The target was YrdB, an uncharacterized protein from Escherichia coli.

Target sequence: MNQAIQFPDREEWDENKKCVCFPALVNGMQLTCAISGESLAYRFTGDTPEQWLASFRQHRWDLEEEAENLIQEQSEDDQGWVWLP

Starting binder sequence: SRRNREALNDPEAQEEFIRAVQRVFGDPERRREFRRGEAPAATEELRELFSQYDQSTLRQLGREVLREDAELREIMKEVAQNQ

The predicted pose of the binder on its target:
Amino acid sequence: MNQAIQFPDREEWDENKKCVCFPALVNGMQLTCAISGESLAYRFTGDTPEQWLASFRQHRWDLEEEAENLIQEQSEDDQGWVWLP
Amino acid sequence: SRRNREALNDPEAQEEFIRAVQRVFGDPERRREFRRGEAPAATEELRELFSQYDQSTLRQLGREVLREDAELREIMKEVAQNQ
């Protein structure tokens, strides 16, 4: 599959959904990718949104690759968000 | 920015990138030296190559151009993230 996906250098903590979200640009259209604080804590430890953002930044190569795979599998939720496990 | 995005859309630029990375760490013996911390000159050569791109472009190049070589992509990730 030759779909071009770009990930800008932007990320933020979403307090309502308790996740780090980050954009993906798919053929110029933006999708929201997300990974919960709970998942980040399980994978990489950390107890606060600031620590979870730091974990995301430290591991973003791998996390973006996971997000790319999910986008190619069309694994968006009913609100169009792509959730990493 | 625009120049980095145009590099991603140019097959010759992508092929040149993969050849440059493979020149440095295409050899399995050089990859083993890297893992042992015994390839500082090669690591610096790769770091200089990566300095030509912003980080988001470099991450995309790693995913698209080195997709079939997970070990080389891991070396690329380590070098790029430790700049």
């Amino acid at each position: 599959m030759n779909q071009a996906i770009q990930f800008p250098d932007r990320e933020e903590w979403d307090e309502n959904k308790k996740c780090v979200c980050f954009p993906a640009l798919v053929n110029g259209m933006q999708l929201t990718c997300a990974i919960s604080g709970e998942s980040l804590a399980y994978r990489f430890t950390g107890d606060t949104p600031e620590q979870w953002l730091a974990s995301f930044r430290q591991h973003r190569w791998d996390l973006e690759e996971e997000a790319e795979n999910l986008i190619q599998e069309q694994s968006e939720d009913d609100q169009g968000w792509v959730w990493l496990p | 920015s625009r120049r980095n995005r145009e590099a991603l859309n140019d097959p010759e630029a992508q092929e040149e990138f993969i050849r440059a990375v493979q020149r440095v760490f295409g050899d399995p013996e050089r990859r083993r030296e890297f893992r042992r911390g015994e390839a500082p000159a090669a690591t610096e050569e790769l770091r200089e190559l990566f300095s030509q791109y912003d980080q988001s472009t470099l991450r995309q190049l790693g995913r698209e151009v080195l997709r079939e070589d997970a070990e080389l992509r891991e070396i690329m990730k380590e070098v790029a993230q430790n700049q």

Nothing here was measured; every structure and every effect on binding is a computed prediction.

## Variant 1: Gln60Arg

If the binder took on Gln60Arg, its engagement with the target was expected to stay about the same. Gln60, in the binder's fifth helix, had rested against target Gln6, whereas the arginine only grazed target Ala4 and Ile5 and found no acidic partner. Contacts elsewhere were both gained and lost, and the starting design was kept.

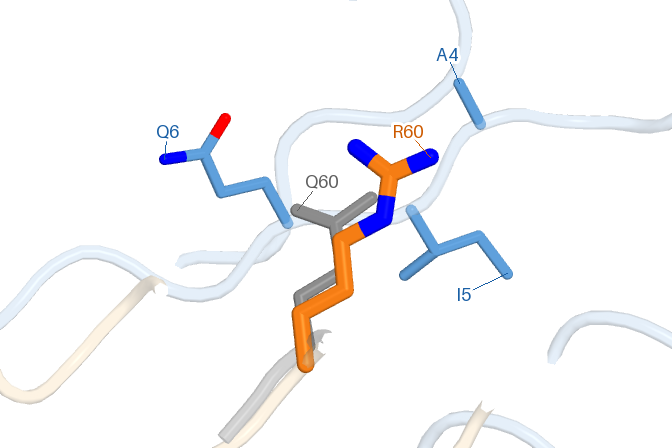
Gln60Arg, with the old side chain in gray, the new one in orange, and target Ala4, Ile5 and Gln6 in blue. Each close-up shows one of several predicted models, with close polar atoms joined by dashes; the text goes by what most predictions agree on, which may be fewer bonds.

## Variant 2: Arg63Tyr, Val65Phe, Asp69Asn

Together, Arg63Tyr, Val65Phe and Asp69Asn seemed to diminish predicted affinity greatly. In helix 5, binder Arg63 had hydrogen-bonded to the target's Ile5 backbone, lain against Phe7 and Glu65, and formed salt bridges with Glu64 and Glu68. Binder Val65 and the loop residue Asp69 had no lasting contacts. The variant could not be placed reliably on the target. Losing the arginine's charge was a plausible cause, though not isolated, and the changes were dropped.

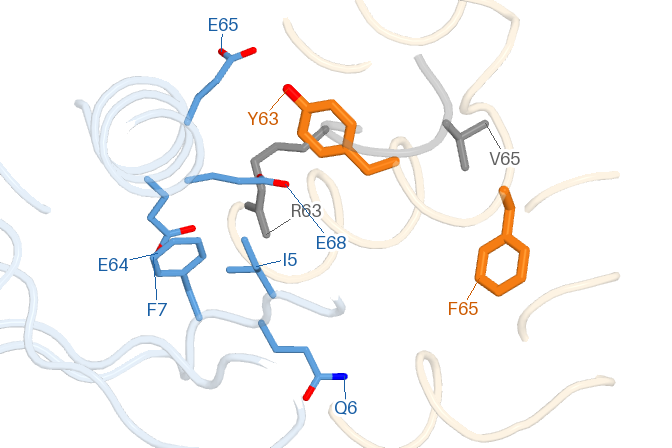
Arg63Tyr and Val65Phe, with target Ile5, Phe7, Glu64, Glu65 and Glu68.

## Variant 3: Gln81Tyr

Applied to the starting binder, Gln81Tyr was predicted to be detrimental to binding. Gln81, in helix 6, had hydrogen-bonded to the backbone of target Gln58 and touched target Trp61. Tyrosine merely leaned on Gln58, suggesting that its ring was a poor substitute for a well-placed amide. Gln81 stayed.

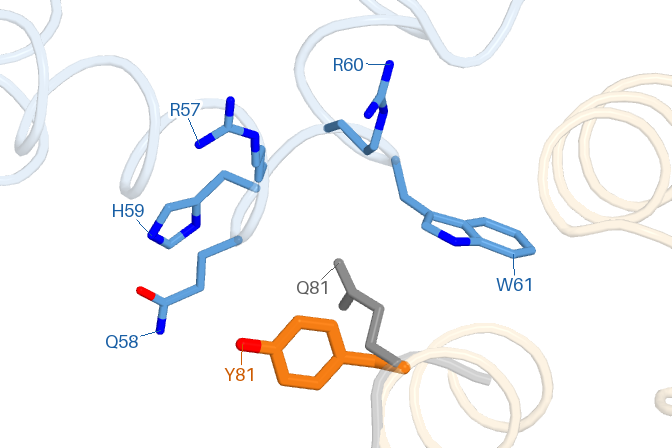
Gln81Tyr, with the target stretch from Arg57 to Trp61.

## Variant 4: Arg73Tyr

For Arg73Tyr, the computed call was that binding went up. This helix 6 position gave up a salt bridge with target Glu65, but the tyrosine packed against target Trp61 and hydrogen-bonded to its backbone and to target Asp62. Binder Leu58 also settled against Trp61, and binder Leu66 against Glu65. A closer fit around the tryptophan may have outweighed the lost charge pair. This became the best design so far.

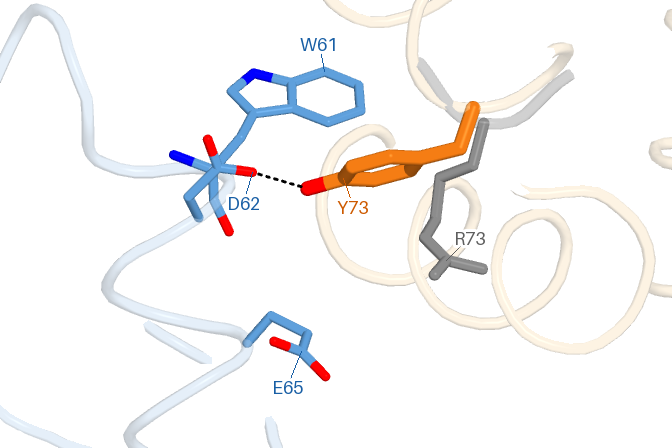
Arg73Tyr, with target Trp61, Asp62 and Glu65.

## Variant 5: Ala13Leu, Leu66Arg, Lys77Met

With Ala13Leu, Leu66Arg and Lys77Met installed, the design was predicted to be a far inferior binder. Position 13, in helix 2, made no stable target contact either way. Arg66, in helix 5, added a salt bridge to target Glu65, while Met77, in helix 6, kept the lysine's packing but lost its salt bridge to target Asp62. Binder Arg63 also lost its bond to the target's Ile5 backbone. No single change could be blamed, and the set was discarded.

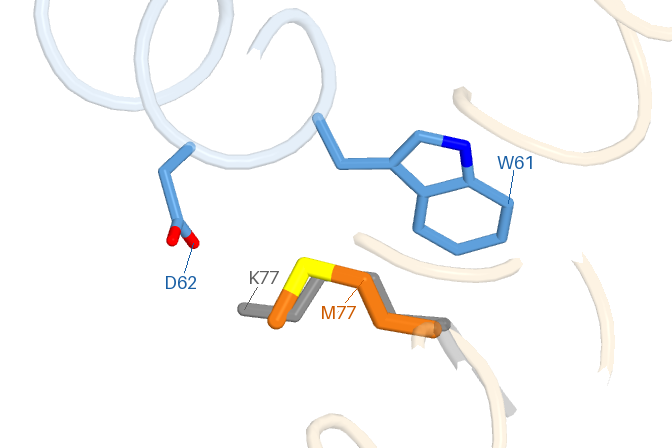
Lys77Met, with target Trp61 and Asp62.

## Variant 6: Leu46Met, Leu66Arg, Tyr73Arg

For Leu46Met, Leu66Arg and Tyr73Arg, the modelled binding outlook was positive. Binder Arg66 replaced simple packing on target Glu65 with a salt bridge. The restored Arg73 gave up the tyrosine's hydrogen bonds, but lay against target Trp61 and paired with Asp62 and Glu65. Met46, in helix 4, had no steady partner on the target. More positive charge facing this acidic patch probably helped, although the changes were not separated. All three were carried forward.

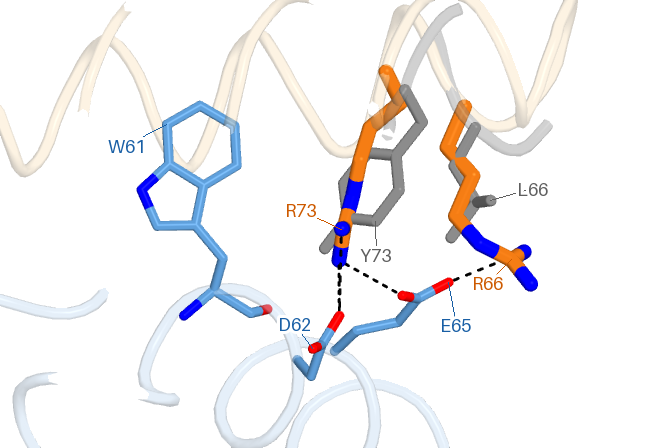
Tyr73Arg and Leu66Arg, with target Trp61, Asp62 and Glu65.

## Variant 7: Gln60Arg

If this newer binder took on Gln60Arg, its engagement with the target was predicted to be enhanced. The glutamine had only skimmed target Ala4, Ile5 and Gln6, and the arginine just brushed Ile5, so the contacts did not explain the gain. The same change had been neutral in the starting design, a reminder that an effect can depend on the surrounding sequence. This became the best design so far.

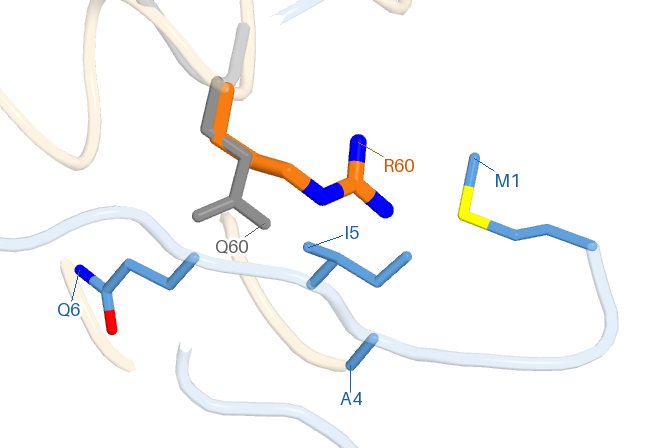
Gln60Arg, with target Met1, Ala4, Ile5 and Gln6.

## Variant 8: Gln55Asn, Ser56Ile, Arg66Lys

The helix 5 changes Gln55Asn, Ser56Ile and Arg66Lys appeared to diminish computed affinity. Binder Ser56 had hydrogen-bonded to target Gln6, to the Phe7 backbone and, through its own backbone, to Asp9. Isoleucine, which has no hydroxyl, packed on target Phe7 and Pro8 instead. Binder position 55 remained marginal and Lys66 kept the salt bridge to target Glu65, so the lost hydrogen bonds were the likeliest cause, though unproven. None of the changes was kept.

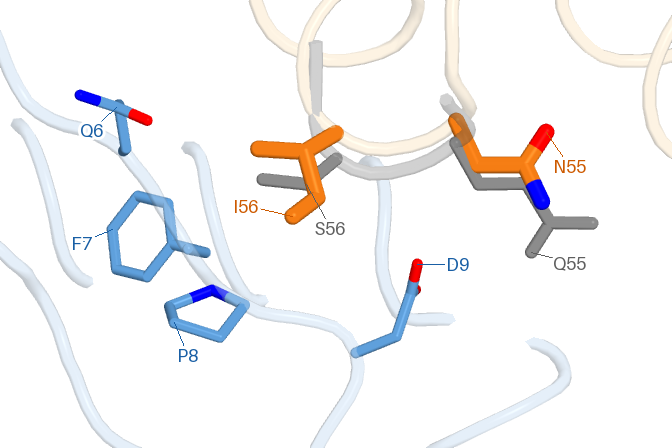
Ser56Ile and Gln55Asn, with target Gln6, Phe7, Pro8 and Asp9.

## Variant 9: Thr57Gln, Leu58Tyr, Arg63Tyr

Applied to helix 5, Thr57Gln, Leu58Tyr and Arg63Tyr were predicted to be highly detrimental to binding. Gln57 made no lasting contact, and Tyr58 lay on target Trp61 as the leucine had. Tyr63 still touched target Glu65 and gained a hydrogen bond to Asn69, but the salt bridges with Glu64 and Glu68 and the bond to the Ile5 backbone were gone. Suspicion again fell on the loss of binder Arg63, and the variant was set aside.

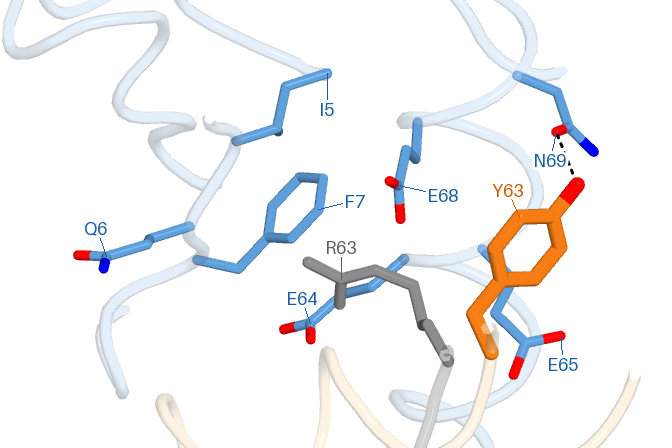
Arg63Tyr, with target Ile5, Phe7, Glu64, Glu65, Glu68 and Asn69.

## Variant 10: Arg59Leu

The call for Arg59Leu was that predicted binding went sharply down. From helix 5, Arg59 had formed salt bridges with target Asp9 and Glu64, hydrogen-bonded to the Phe7 backbone, and packed against Trp61 and the target's own Arg60, despite their like charges. Leucine can pack but offers neither charge nor side-chain hydrogen bonds, which probably explains why no dependable binding arrangement emerged. Arg59 was retained.

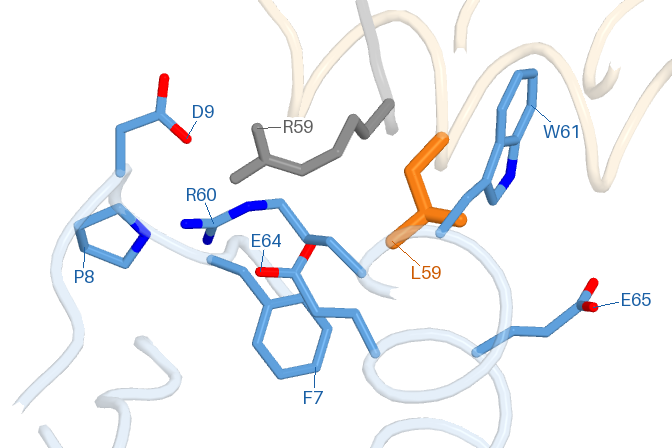
Arg59Leu, with target Phe7, Asp9, Arg60, Trp61 and Glu64.

## Variant 11: Gln14Gly, Gln55Glu, Lys77Arg

With Gln14Gly, Gln55Glu and Lys77Arg in place, the design was expected to be a slightly inferior binder. Glu55 brought a negative charge near target Asp9, and Arg77 stayed on target Trp61 without the lysine's salt bridge to Asp62. Position 14 had no steady target contact, though glycine can loosen a helix. Any of these might have carried the small cost, and none was adopted.

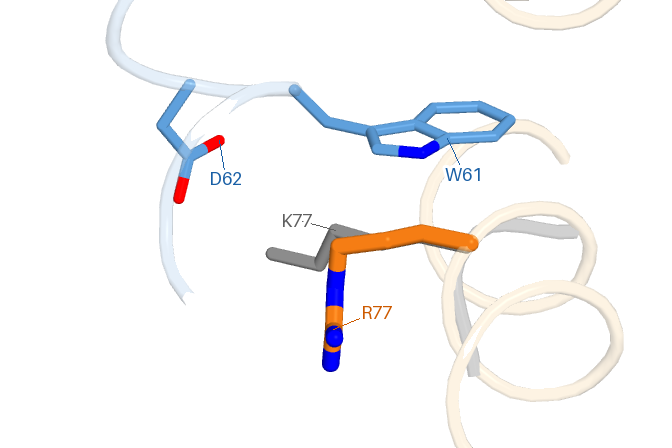
Lys77Arg, with target Trp61 and Asp62.

## Variant 12: Arg59Met, Arg60Ile, Arg63His

If the binder took on Arg59Met, Arg60Ile and Arg63His, its engagement was predicted to be severely impaired. Binder Arg60 had hardly reached the target, but Arg59 and Arg63 had paired with target Asp9, Glu64 and Glu68 between them. Their largely uncharged replacements could hardly fill that role, and the binder's position became uncertain. All three arginines stayed.

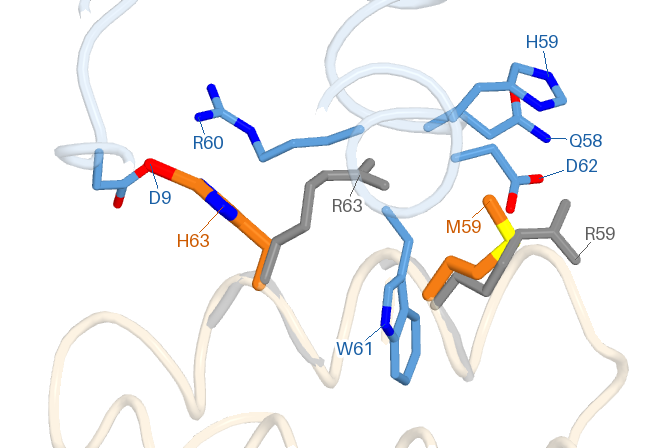
Arg59Met and Arg63His, with the old binder overlaid on the new pose beside target Asp9 and Gln58 to Asp62.

## Variant 13: Leu8Met, Arg60Gln, Gln81Arg

Leu8Met, Arg60Gln and Gln81Arg together seemed to lower modelled affinity. Met8, in helix 1, rested on target Gln6 just as the leucine had, and binder position 60 remained peripheral. Arg81 lost the glutamine's hydrogen bond to the backbone of target Gln58. That loss echoed variant 3, while Arg60Gln undid the change from variant 7, so either or both may have mattered. The best design so far was unchanged.

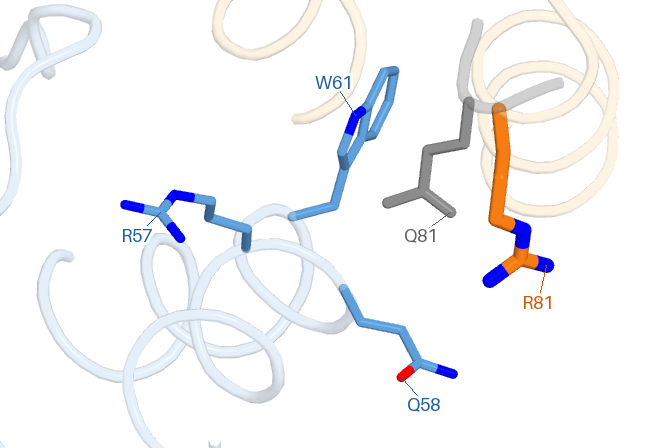
Gln81Arg, with target Arg57, Gln58 and Trp61.

## Variant 14: Arg66Asn

Applied alone, Arg66Asn was predicted to be roughly neutral for binding. The salt bridge with target Glu65 became a hydrogen bond to the same residue, and binder Leu58 slipped off target Trp61. An uncharged amide could apparently satisfy the glutamate, so a positive charge did not seem essential here. With no clear gain, Arg66 remained.

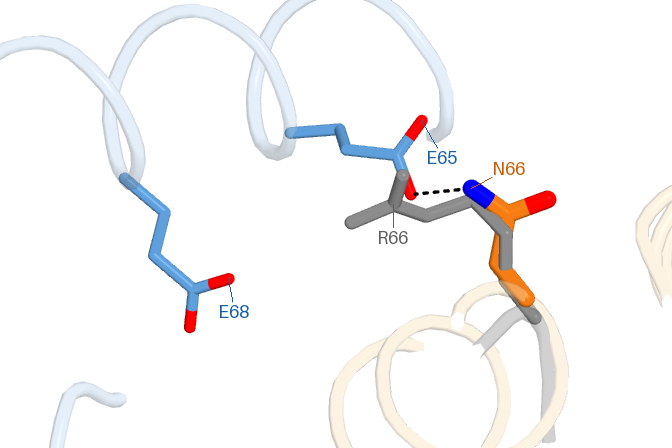
Arg66Asn, with target Glu65 and Glu68.

## Variant 15: Arg63Asn

For Arg63Asn, the computed verdict was that binding fell steeply. The short, neutral asparagine still touched target Glu65, but lost the salt bridges to Glu64 and Glu68 and the contacts with Ile5 and Phe7. Binder Arg60 picked up hydrogen bonds to the backbones of target Gln3 and Ile5, evidently without making up the difference. This single change isolated the importance of Arg63, which was kept.

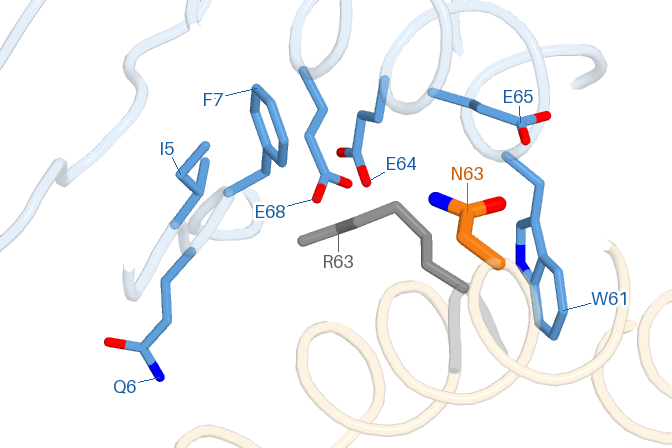
Arg63Asn, with target Ile5, Phe7, Glu64, Glu65 and Glu68.

## Variant 16: Arg59His, Arg66Lys, Lys77Asn

Carrying Arg59His, Arg66Lys and Lys77Asn, the design was predicted to be a much poorer binder. The original residues had all formed salt bridges, reaching target Asp9, Asp62, Glu64 and Glu65, and only position 66 kept a full charge. No trustworthy complex emerged from which to read new contacts. The result matched the other replacements of binder Arg59, though the accompanying changes may have contributed. The variant was dropped.

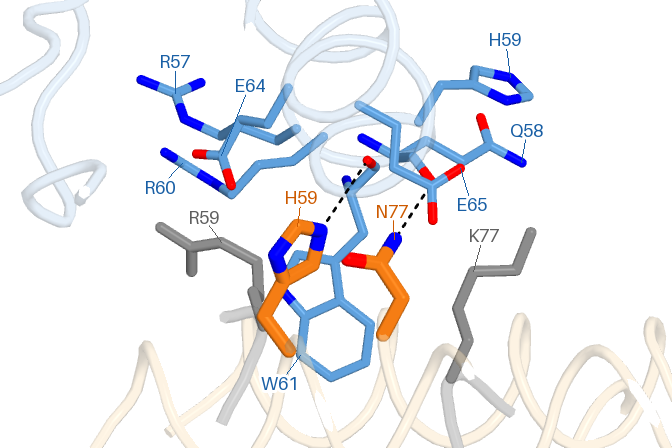
Arg59His and Lys77Asn, with target Arg60, Trp61, Glu64 and Glu65.

## Variant 17: Arg66Ser

The predicted binding outlook for Arg66Ser was strongly negative. Serine scarcely reached target Glu65, and nearby binder Arg63 lost its bond to the target's Ile5 backbone and its packing on Glu68. Since asparagine had been tolerated, the trouble was more likely insufficient reach than lost charge alone. Arg66 stayed.

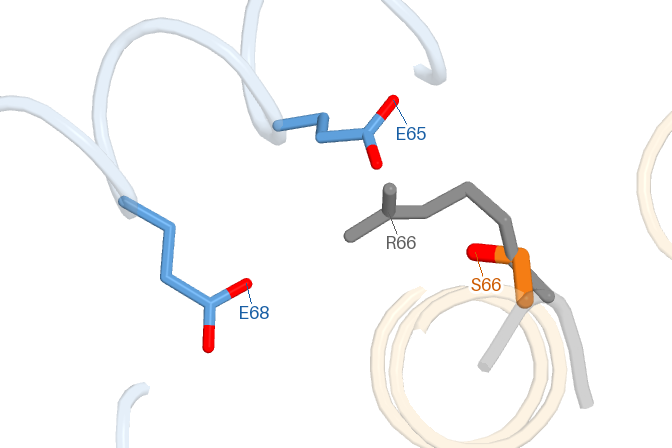
Arg66Ser, with target Glu65 and Glu68.

## Variant 18: Lys77Met

If the binder took on Lys77Met alone, its engagement was expected to be preserved. Methionine lost the salt bridge to target Asp62 but still lay against Trp61, while binder Leu8 and Asn9 gained contacts with target Asn2. The lysine's charge thus seemed dispensable in this setting, with packing maintained. The change offered no clear advantage and was not adopted.

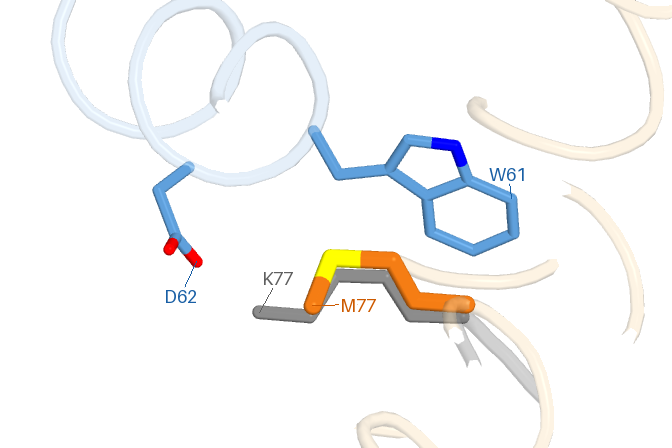
Lys77Met, with target Trp61 and Asp62.

## Variant 19: Glu64Val

Glu64Val seemed to leave predicted affinity intact. Although binder position 64 lay in helix 5, neither side chain made a persistent contact with the target. Elsewhere, binder Arg60 gained a salt bridge with target Glu68 and binder Leu58 lost contact with target Trp61, among shifts that had no clear net effect. The change was not kept.

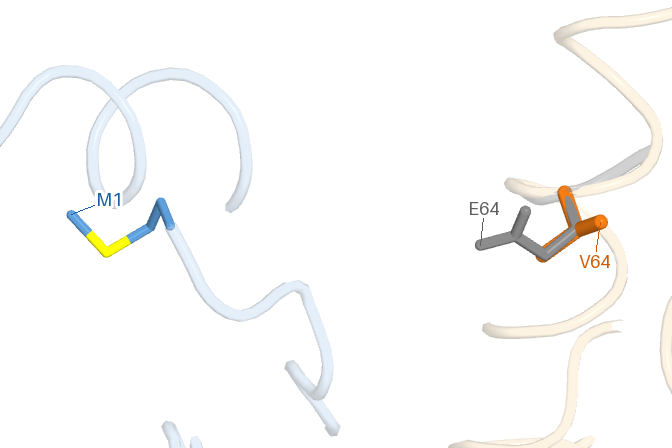
Binder change Glu64Val, with target Met1.

## The resulting design

The overall best design was variant 7, which differed from the start by Leu46Met, Gln60Arg and Leu66Arg. It was predicted to bind far better than the starting design, and its interface was modelled with confidence.

Final binder sequence: SRRNREALNDPEAQEEFIRAVQRVFGDPERRREFRRGEAPAATEEMRELFSQYDQSTLRRLGREVRREDAELREIMKEVAQNQ

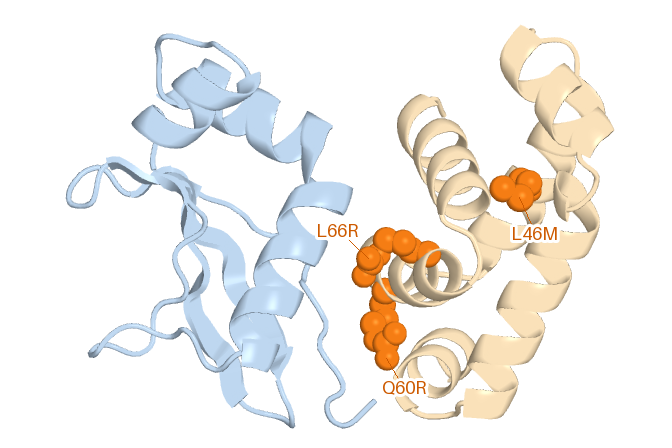
The final complex, with the target in pale blue, the binder in pale orange, and side chains that differ from the start as orange spheres.

## What YrdB wants from a binder

Above all, the predictions favored arginines at binder positions 59 and 63. These long, charged side chains bonded to the backbone of the target's N-terminal loop while pairing with its Asp9, Glu64 and Glu68, and every variant that replaced either fared far worse. Position 66 was best served by a polar side chain able to reach target Glu65: arginine or asparagine, but not serine.

Around target Trp61, the favored binder supplied packing from Leu58, Arg73, Met76, Lys77 and Ala80, with tyrosine also suiting position 73 and methionine tolerated at 77. It kept hydrogen-bonding residues at the edges, with Gln81 facing target Gln58 and, on less direct evidence, Ser56 facing the target loop. Arginine at binder position 60 helped in one setting, for reasons the contacts left unclear.

The predictions argued against removing the central arginines or trading the edge hydrogen bonds for bulk and, more tentatively, against placing an acidic side chain beside target Asp9.